User: The target is a DUF6883 domain-containing protein from Eubacteriales.

Target sequence: MPSWIQWTHHSEGKTHCDECLKLDGCWFLESKSPTWPHHPFCHCTLDPIDYAVVLMDATTYSEYSKFDPYLFDPDNVYKHGKNRAFESWGYTVTDARWLQAEIEKQALEKYIAGDYTLGKLNEHGQRINIRVTIPRKDGTSEVSFMAGWMVKSNGKLKLNTPYGGK

Starting minibinder: QSLAESMKELIKLIIRYKDLQFELQKVPEGSKEYKELSEELQKVEKEKYRIYRRLMRMERRAARRKKQ

Computed backbone of the complex, before any changes:
Amino acid sequence: MPSWIQWTHHSEGKTHCDECLKLDGCWFLESKSPTWPHHPFCHCTLDPIDYAVVLMDATTYSEYSKFDPYLFDPDNVYKHGKNRAFESWGYTVTDARWLQAEIEKQALEKYIAGDYTLGKLNEHGQRINIRVTIPRKDGTSEVSFMAGWMVKSNGKLKLNTPYGGK
Amino acid sequence: QSLAESMKELIKLIIRYKDLQFELQKVPEGSKEYKELSEELQKVEKEKYRIYRRLMRMERRAARRKKQ
Repeated sequence: MPSWIQWTHHSEGKTHCDECLKLDGCWFLESKSPTWPHHPFCHCTLDPIDYAVVLMDATTYSEYSKFDPYLFDPDNVYKHGKNRAFESWGYTVTDARWLQAEIEKQALEKYIAGDYTLGKLNEHGQRINIRVTIPRKDGTSEVSFMAGWMVKSNGKLKLNTPYGGK
Repeated sequence: QSLAESMKELIKLIIRYKDLQFELQKVPEGSKEYKELSEELQKVEKEKYRIYRRLMRMERRAARRKKQ
């Protein structure tokens, strides 16, 4: 059984850190968790959680607007350059629902498998990066990219960006 | 059935559950296809829960043995 932990913030210290508060209730593979202690005299604990609970309760969620219109909006595509990648692979806005579903599905599968890397940790929480592999629309090959997710409490991941995690 | 086999089975059902949810969003409520997908979704959900309960019992038994 893979070893998973819940980051638990304890309020008895009376001092709070925005990052520790955002980590409260978040689940990680033990070997790929934010470094404990997060700061000197951290009162947080890393509590073991049953892997069966992780399997049953982990979820991935994304706002549809990240795919339609933002991913394919001509006014936004050139600002970042990265969104043009999907167009170069043959995807259009008519694929937005499929892309959302596929990215959420692969993120769930890879998160519960511990197949992710830690990203930036700040006052908004701990980010993770998850590799997505999808075909080119013409079927000639597969492409891979990193999607960026925010770890929320109780096994929830919320999509930050479909392309270009940090 | 071993612990590892049960975990792999549960993971497959979780992914199938996500696929069924996506397919369900594409069909009108009240259609025959919607009803069929909903019934399959319920069936997969029940099987997920059955395996989950088995995994929890196996983990709790293992924990008690280590404390003895």

All structures and outcomes here are computed, not measured.

What does Ile15Val/Asp19Asn/Lys26Tyr/Tyr49Arg do to the binder? Ile15 touches target Lys105 and Glu109, Asp19 forms a salt bridge with Lys105, Tyr49 touches target Met56, and Lys26 has no steady partner.

Expert: It is predicted to bind far worse. Val15 keeps its partners and Tyr26 reaches target Arg97, but neutral Asn19 gives up the salt bridge and Arg49 leaves target Met56. Those losses may outweigh the gain.

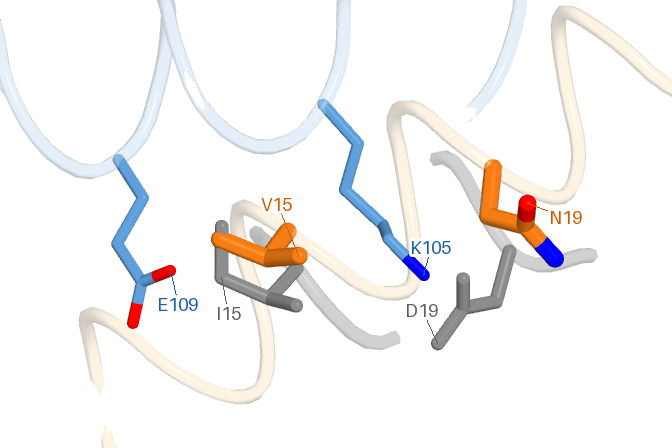
Ile15Val/Asp19Asn near target Lys105 and Glu109, with old side chains gray, new ones orange and target residues blue. Only one of the repeated predictions is pictured each time, with dashes for its possible hydrogen bonds; some don't hold up in repeat predictions, and the text doesn't count them.

User: And Leu3Phe/Tyr52Val/Met56Tyr? Leu3 contacts target Met1, Tyr52 covers target Ala52 and Met56, and binder Met56 meets target Asp50, Ala52 and Val53.

Expert: The calculation strongly disfavors it, yielding no reliable pose. Valine may be too short to replace the ring, or the new aromatics too bulky.

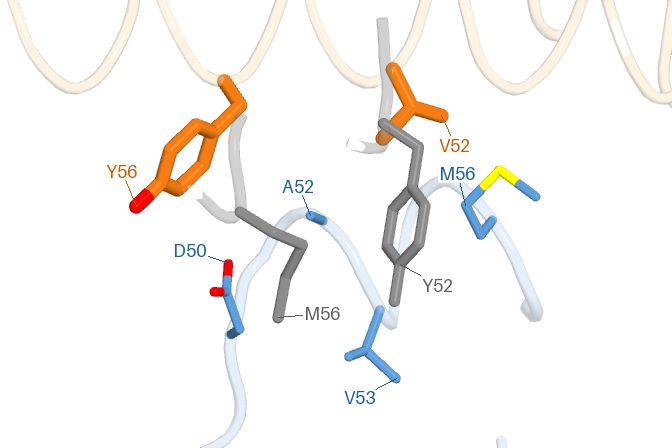
Tyr52Val/Met56Tyr beside target Asp50, Ala52, Val53 and Met56.

User: What about Asp19His/Phe22Gly/Leu55Phe/Glu59Ile? Besides Asp19's salt bridge, Phe22 touches target Arg97, Trp98 and Ala101, binder Leu55 touches Ala52, and Glu59 lies by Met1 and Asp50.

Expert: The modelled interaction gets much weaker, with no dependable placement. Glycine removes a large contact surface and tends to destabilize helices, making it one suspect.

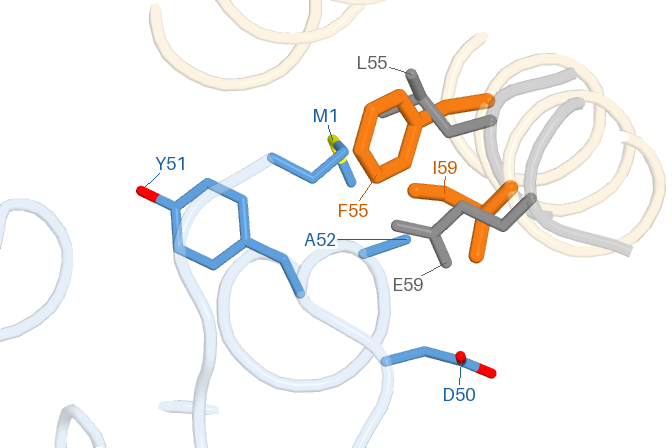
Glu59Ile/Leu55Phe overlaid on the earlier pose, near target Met1, Asp50 and Ala52.

User: How does Gln25Val/Lys48Met/Tyr52Phe fare? Gln25 has no steady contact, while Lys48 and Tyr52 both lean on target Met56.

Expert: It is predicted to be very damaging. No convincing complex emerges, so contacts cannot explain why.

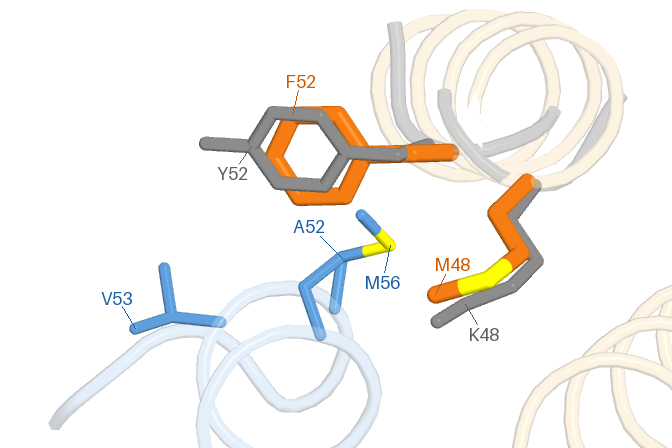
Tyr52Phe/Lys48Met beside target Ala52, Val53 and Met56.

User: Consider Ile15Met/Lys48Leu/Tyr49Trp/Glu59Met. Ile15 meets target Lys105 and Glu109, Lys48 and Tyr49 meet target Met56, and Glu59 sits near the like-charged Asp50.

Expert: It is predicted to be tolerated, about level with the start, which remains the reference. The pose shifts: Met15 adds target Leu108, Trp49 adds Ala52 and Met59 removes the repulsion, while Leu48 loses contact. Gains and losses apparently cancel.

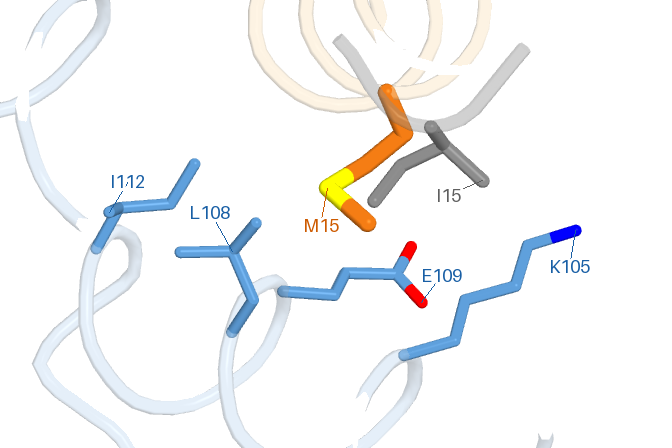
Ile15Met near target Lys105, Leu108 and Glu109.

User: And Phe22Glu/Gln25Asp/Glu59Phe? Phe22 rests by target Trp98 and Ala101, Gln25 is free, and Glu59 touches Met1.

Expert: This is predicted to weaken binding greatly, and the binder finds no settled position. Replacing an aromatic ring with a charge plausibly costs nonpolar packing.

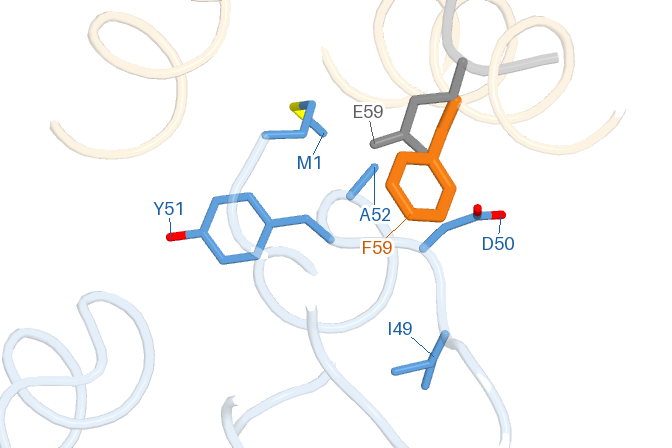
Glu59Phe overlaid on the earlier pose, near target Met1 and Asp50.

User: What of Leu3Met/Lys18Glu/Tyr52Phe/Leu55Val? Leu3 touches target Met1, Lys18 pairs with Glu104, and binder Tyr52 and Leu55 share target Ala52.

Expert: It is heavily disfavored by the calculation, without a trustworthy pose. Glu18 might be repelled by target Glu104, though the changes cannot be separated.

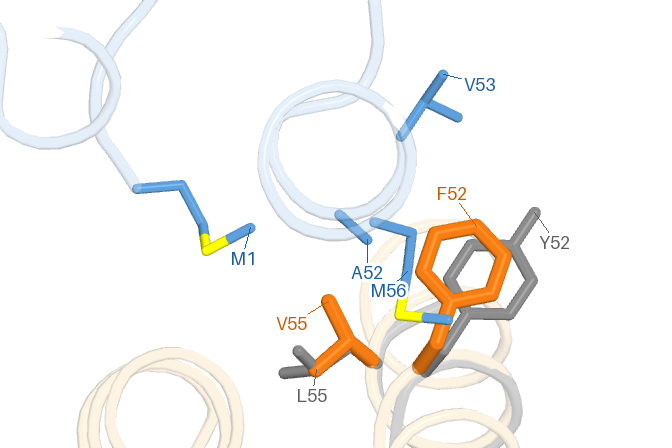
Tyr52Phe/Leu55Val overlaid on the earlier pose, near target Ala52, Val53 and Met56.

User: How about Ser2Thr/Gln25Leu/Tyr52Phe? Ser2 and Gln25 lack steady contacts, and Tyr52 covers target Ala52 and Met56.

Expert: This variant is predicted to bind better and becomes the reference. Phe52 adds target Val53, Leu25 grazes Arg97, and Thr2 stays free. A ring without the hydroxyl may suit this nonpolar patch, but Phe52 also appeared in strongly disfavored variants, so it cannot take sole credit.

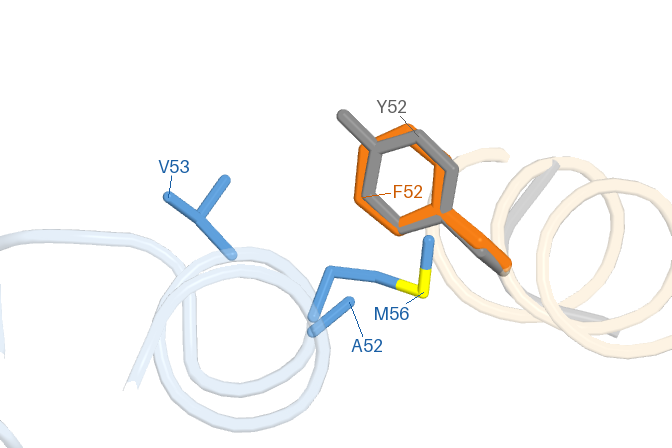
Tyr52Phe against target Ala52, Val53 and Met56.

User: From there, what does Ile14Thr/Phe52Trp/Glu59Leu do? Ile14 contacts target Leu55 and Leu108, Phe52 covers that patch, and Glu59 neighbors Met1 and Asp50.

Expert: Predicted binding falls sharply, and the pose is uncertain. Threonine may be too polar between leucines, or tryptophan too large.

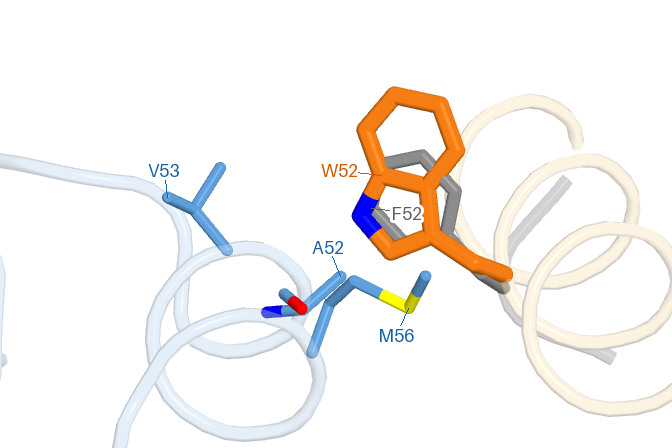
Phe52Trp beside target Ala52, Val53 and Met56.

User: And Leu10Ile/Lys48Arg? Leu10 touches target Leu55 and Met56, the latter shared with Lys48.

Expert: Although conservative, the pair is predicted to be severely damaging. Without a credible pose the cause is unclear, though isoleucine's branching near the backbone could spoil the fit.

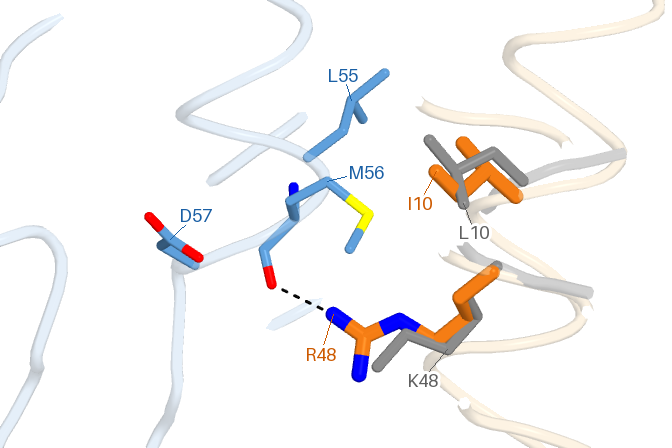
Leu10Ile/Lys48Arg near target Leu55 and Met56.

User: What about Ile15His/Met56Lys? Ile15 contacts target Lys105 and Glu109, and binder Met56 contacts Asp50 and Ala52.

Expert: The modelled interaction becomes far weaker. Lys56 forms a salt bridge with target Asp50, but His15 retains only Glu109, perhaps packing less well than isoleucine.

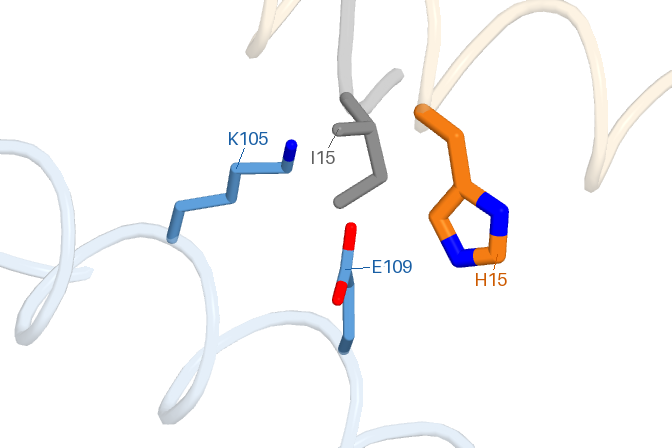
Ile15His near target Lys105 and Glu109.

User: And Leu3Pro/Met56Lys? Leu3 touches target Met1, and binder Met56 again starts against Asp50 and Ala52.

Expert: Predicted binding is essentially unchanged, so the reference stays. Pro3 leaves target Met1, while Lys56 pairs with Asp50. Since lysine is tolerated here, His15 was probably the previous variant's liability.

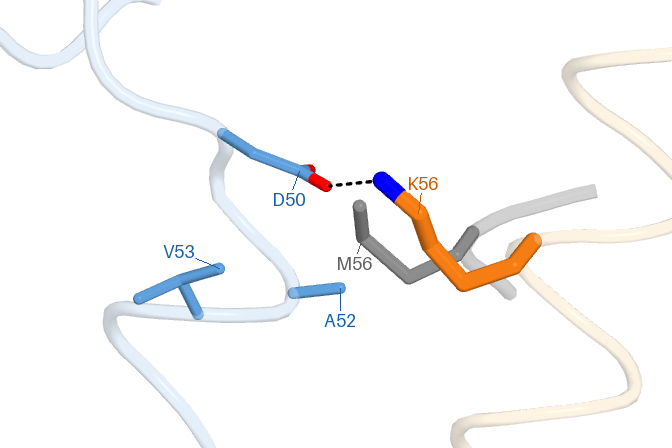
Met56Lys beside target Asp50, Ala52 and Val53.

User: How does Ile14Val/Leu41His/Lys46Ala/Met56Lys fare? Ile14 touches target Leu55 and Leu108, binder Met56 touches Asp50 and Ala52, and Leu41 and Lys46 have no steady partners.

Expert: It is predicted to be advantageous, and all its changes carry forward. Lys56 bridges to target Asp50, Val14 keeps only Leu108, and Ile15 now reaches Leu108 too. His41 and Ala46 stay off the interface. The smaller valine may let the helix settle differently, but no change is isolated.

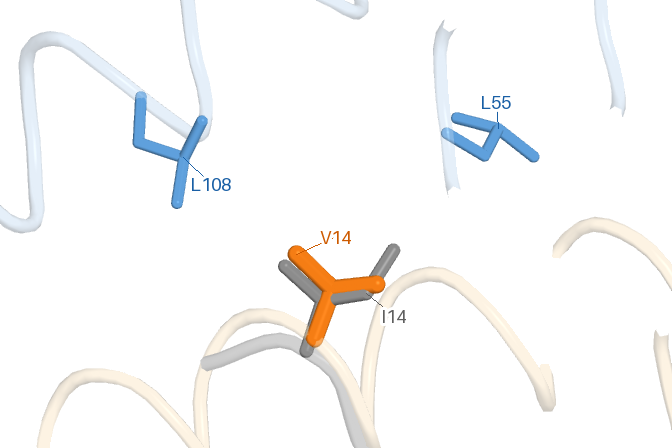
Ile14Val near target Leu55 and Leu108.

User: What of Leu10Asn/Lys56Val/Glu59Val? Leu10 rests on target Leu55 and Met56, Lys56 pairs with Asp50, and Glu59 lies near that same acid.

Expert: The calculation disfavors it by a wide margin and gives no reliable complex. Losing the salt bridge and placing polar asparagine against nonpolar residues could both contribute.

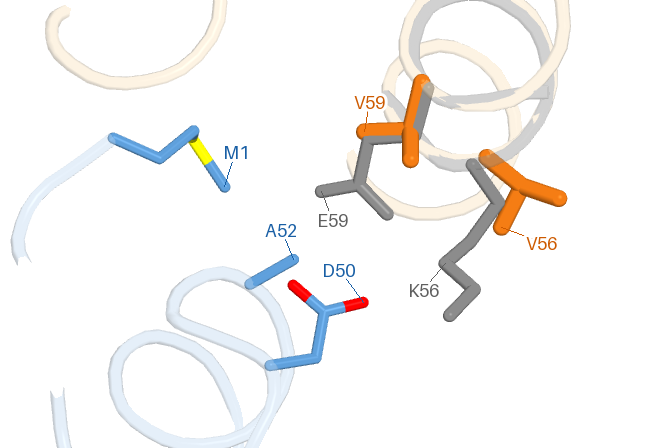
Glu59Val/Lys56Val overlaid on the earlier pose, near target Met1, Asp50 and Ala52.

User: And Lys18Ile/Met58Leu? In the reference, Lys18 hydrogen-bonds to target Thr60, forms a salt bridge with Glu104, and touches Lys105 and Leu108. Met58 has no steady contact.

Expert: The pair is predicted to strengthen binding and becomes the reference. Ile18 sits against target Leu108 and Glu109, while Leu58 remains free. Neighbors rearrange: Leu10 gains target Ala52, Ile11 gains Tyr51, and Val14 moves from Leu108 to Leu55. Nonpolar packing may more than repay the lost polar bonds, which must compete with water.

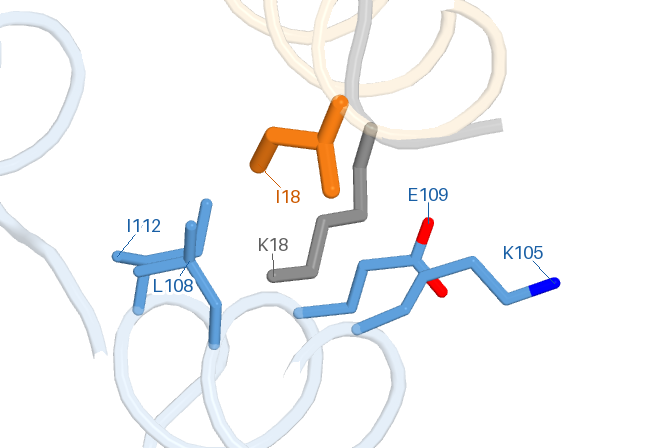
Lys18Ile near target Lys105, Leu108 and Glu109, with the old binder overlaid on the new pose.

User: What about Ile18Leu/Phe52Leu? Ile18 touches target Leu108 and Glu109, and Phe52 spans Ala52, Val53 and Met56.

Expert: It is predicted to bind much worse. Leu18 keeps only target Leu108, and Leu52 only target Met56. Both remain hydrophobic, so shape and coverage probably matter.

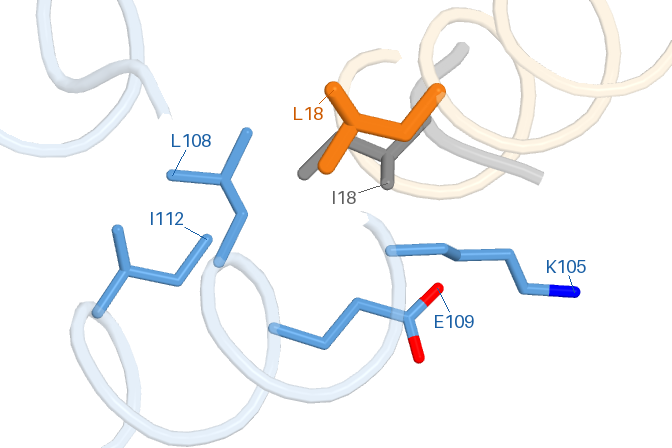
Ile18Leu near target Leu108 and Glu109.

User: Which design comes out best, and what does this target want?

Expert: The best carries Ser2Thr/Ile14Val/Lys18Ile/Gln25Leu/Leu41His/Lys46Ala/Tyr52Phe/Met56Lys/Met58Leu and is predicted to bind far better than the start.

Its sequence: QTLAESMKELIKLVIRYIDLQFELLKVPEGSKEYKELSEEHQKVEAEKYRIFRRLKRLERRAARRKKQ

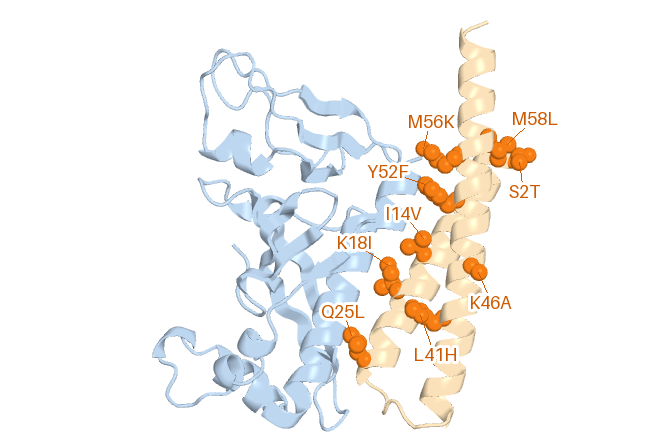
The whole final complex, target pale blue and binder pale orange, with changed side chains as orange spheres.

The predictions favor a largely nonpolar face on the binder's first helix. Met7, Leu10, Ile11 and Val14 cover target Tyr51, Ala52 and Leu55. Ile15 and Ile18 lie by target Glu109, with Ile18 also on Leu108. Phe22 and Leu25 meet target Ala101, and Lys26 pairs with Glu102.

On the second helix, they favor Phe52 across target Ala52, Val53 and Met56, with Lys48 and Tyr49 also against that methionine, and Lys56 facing Asp50.

They argue against polar residues at binder positions 10, 14 and 15, losing the ring at 22, and smaller or larger side chains at 52. These lessons come from combined changes, so each is tentative, and even swaps between leucine and isoleucine appear in strongly disfavored variants.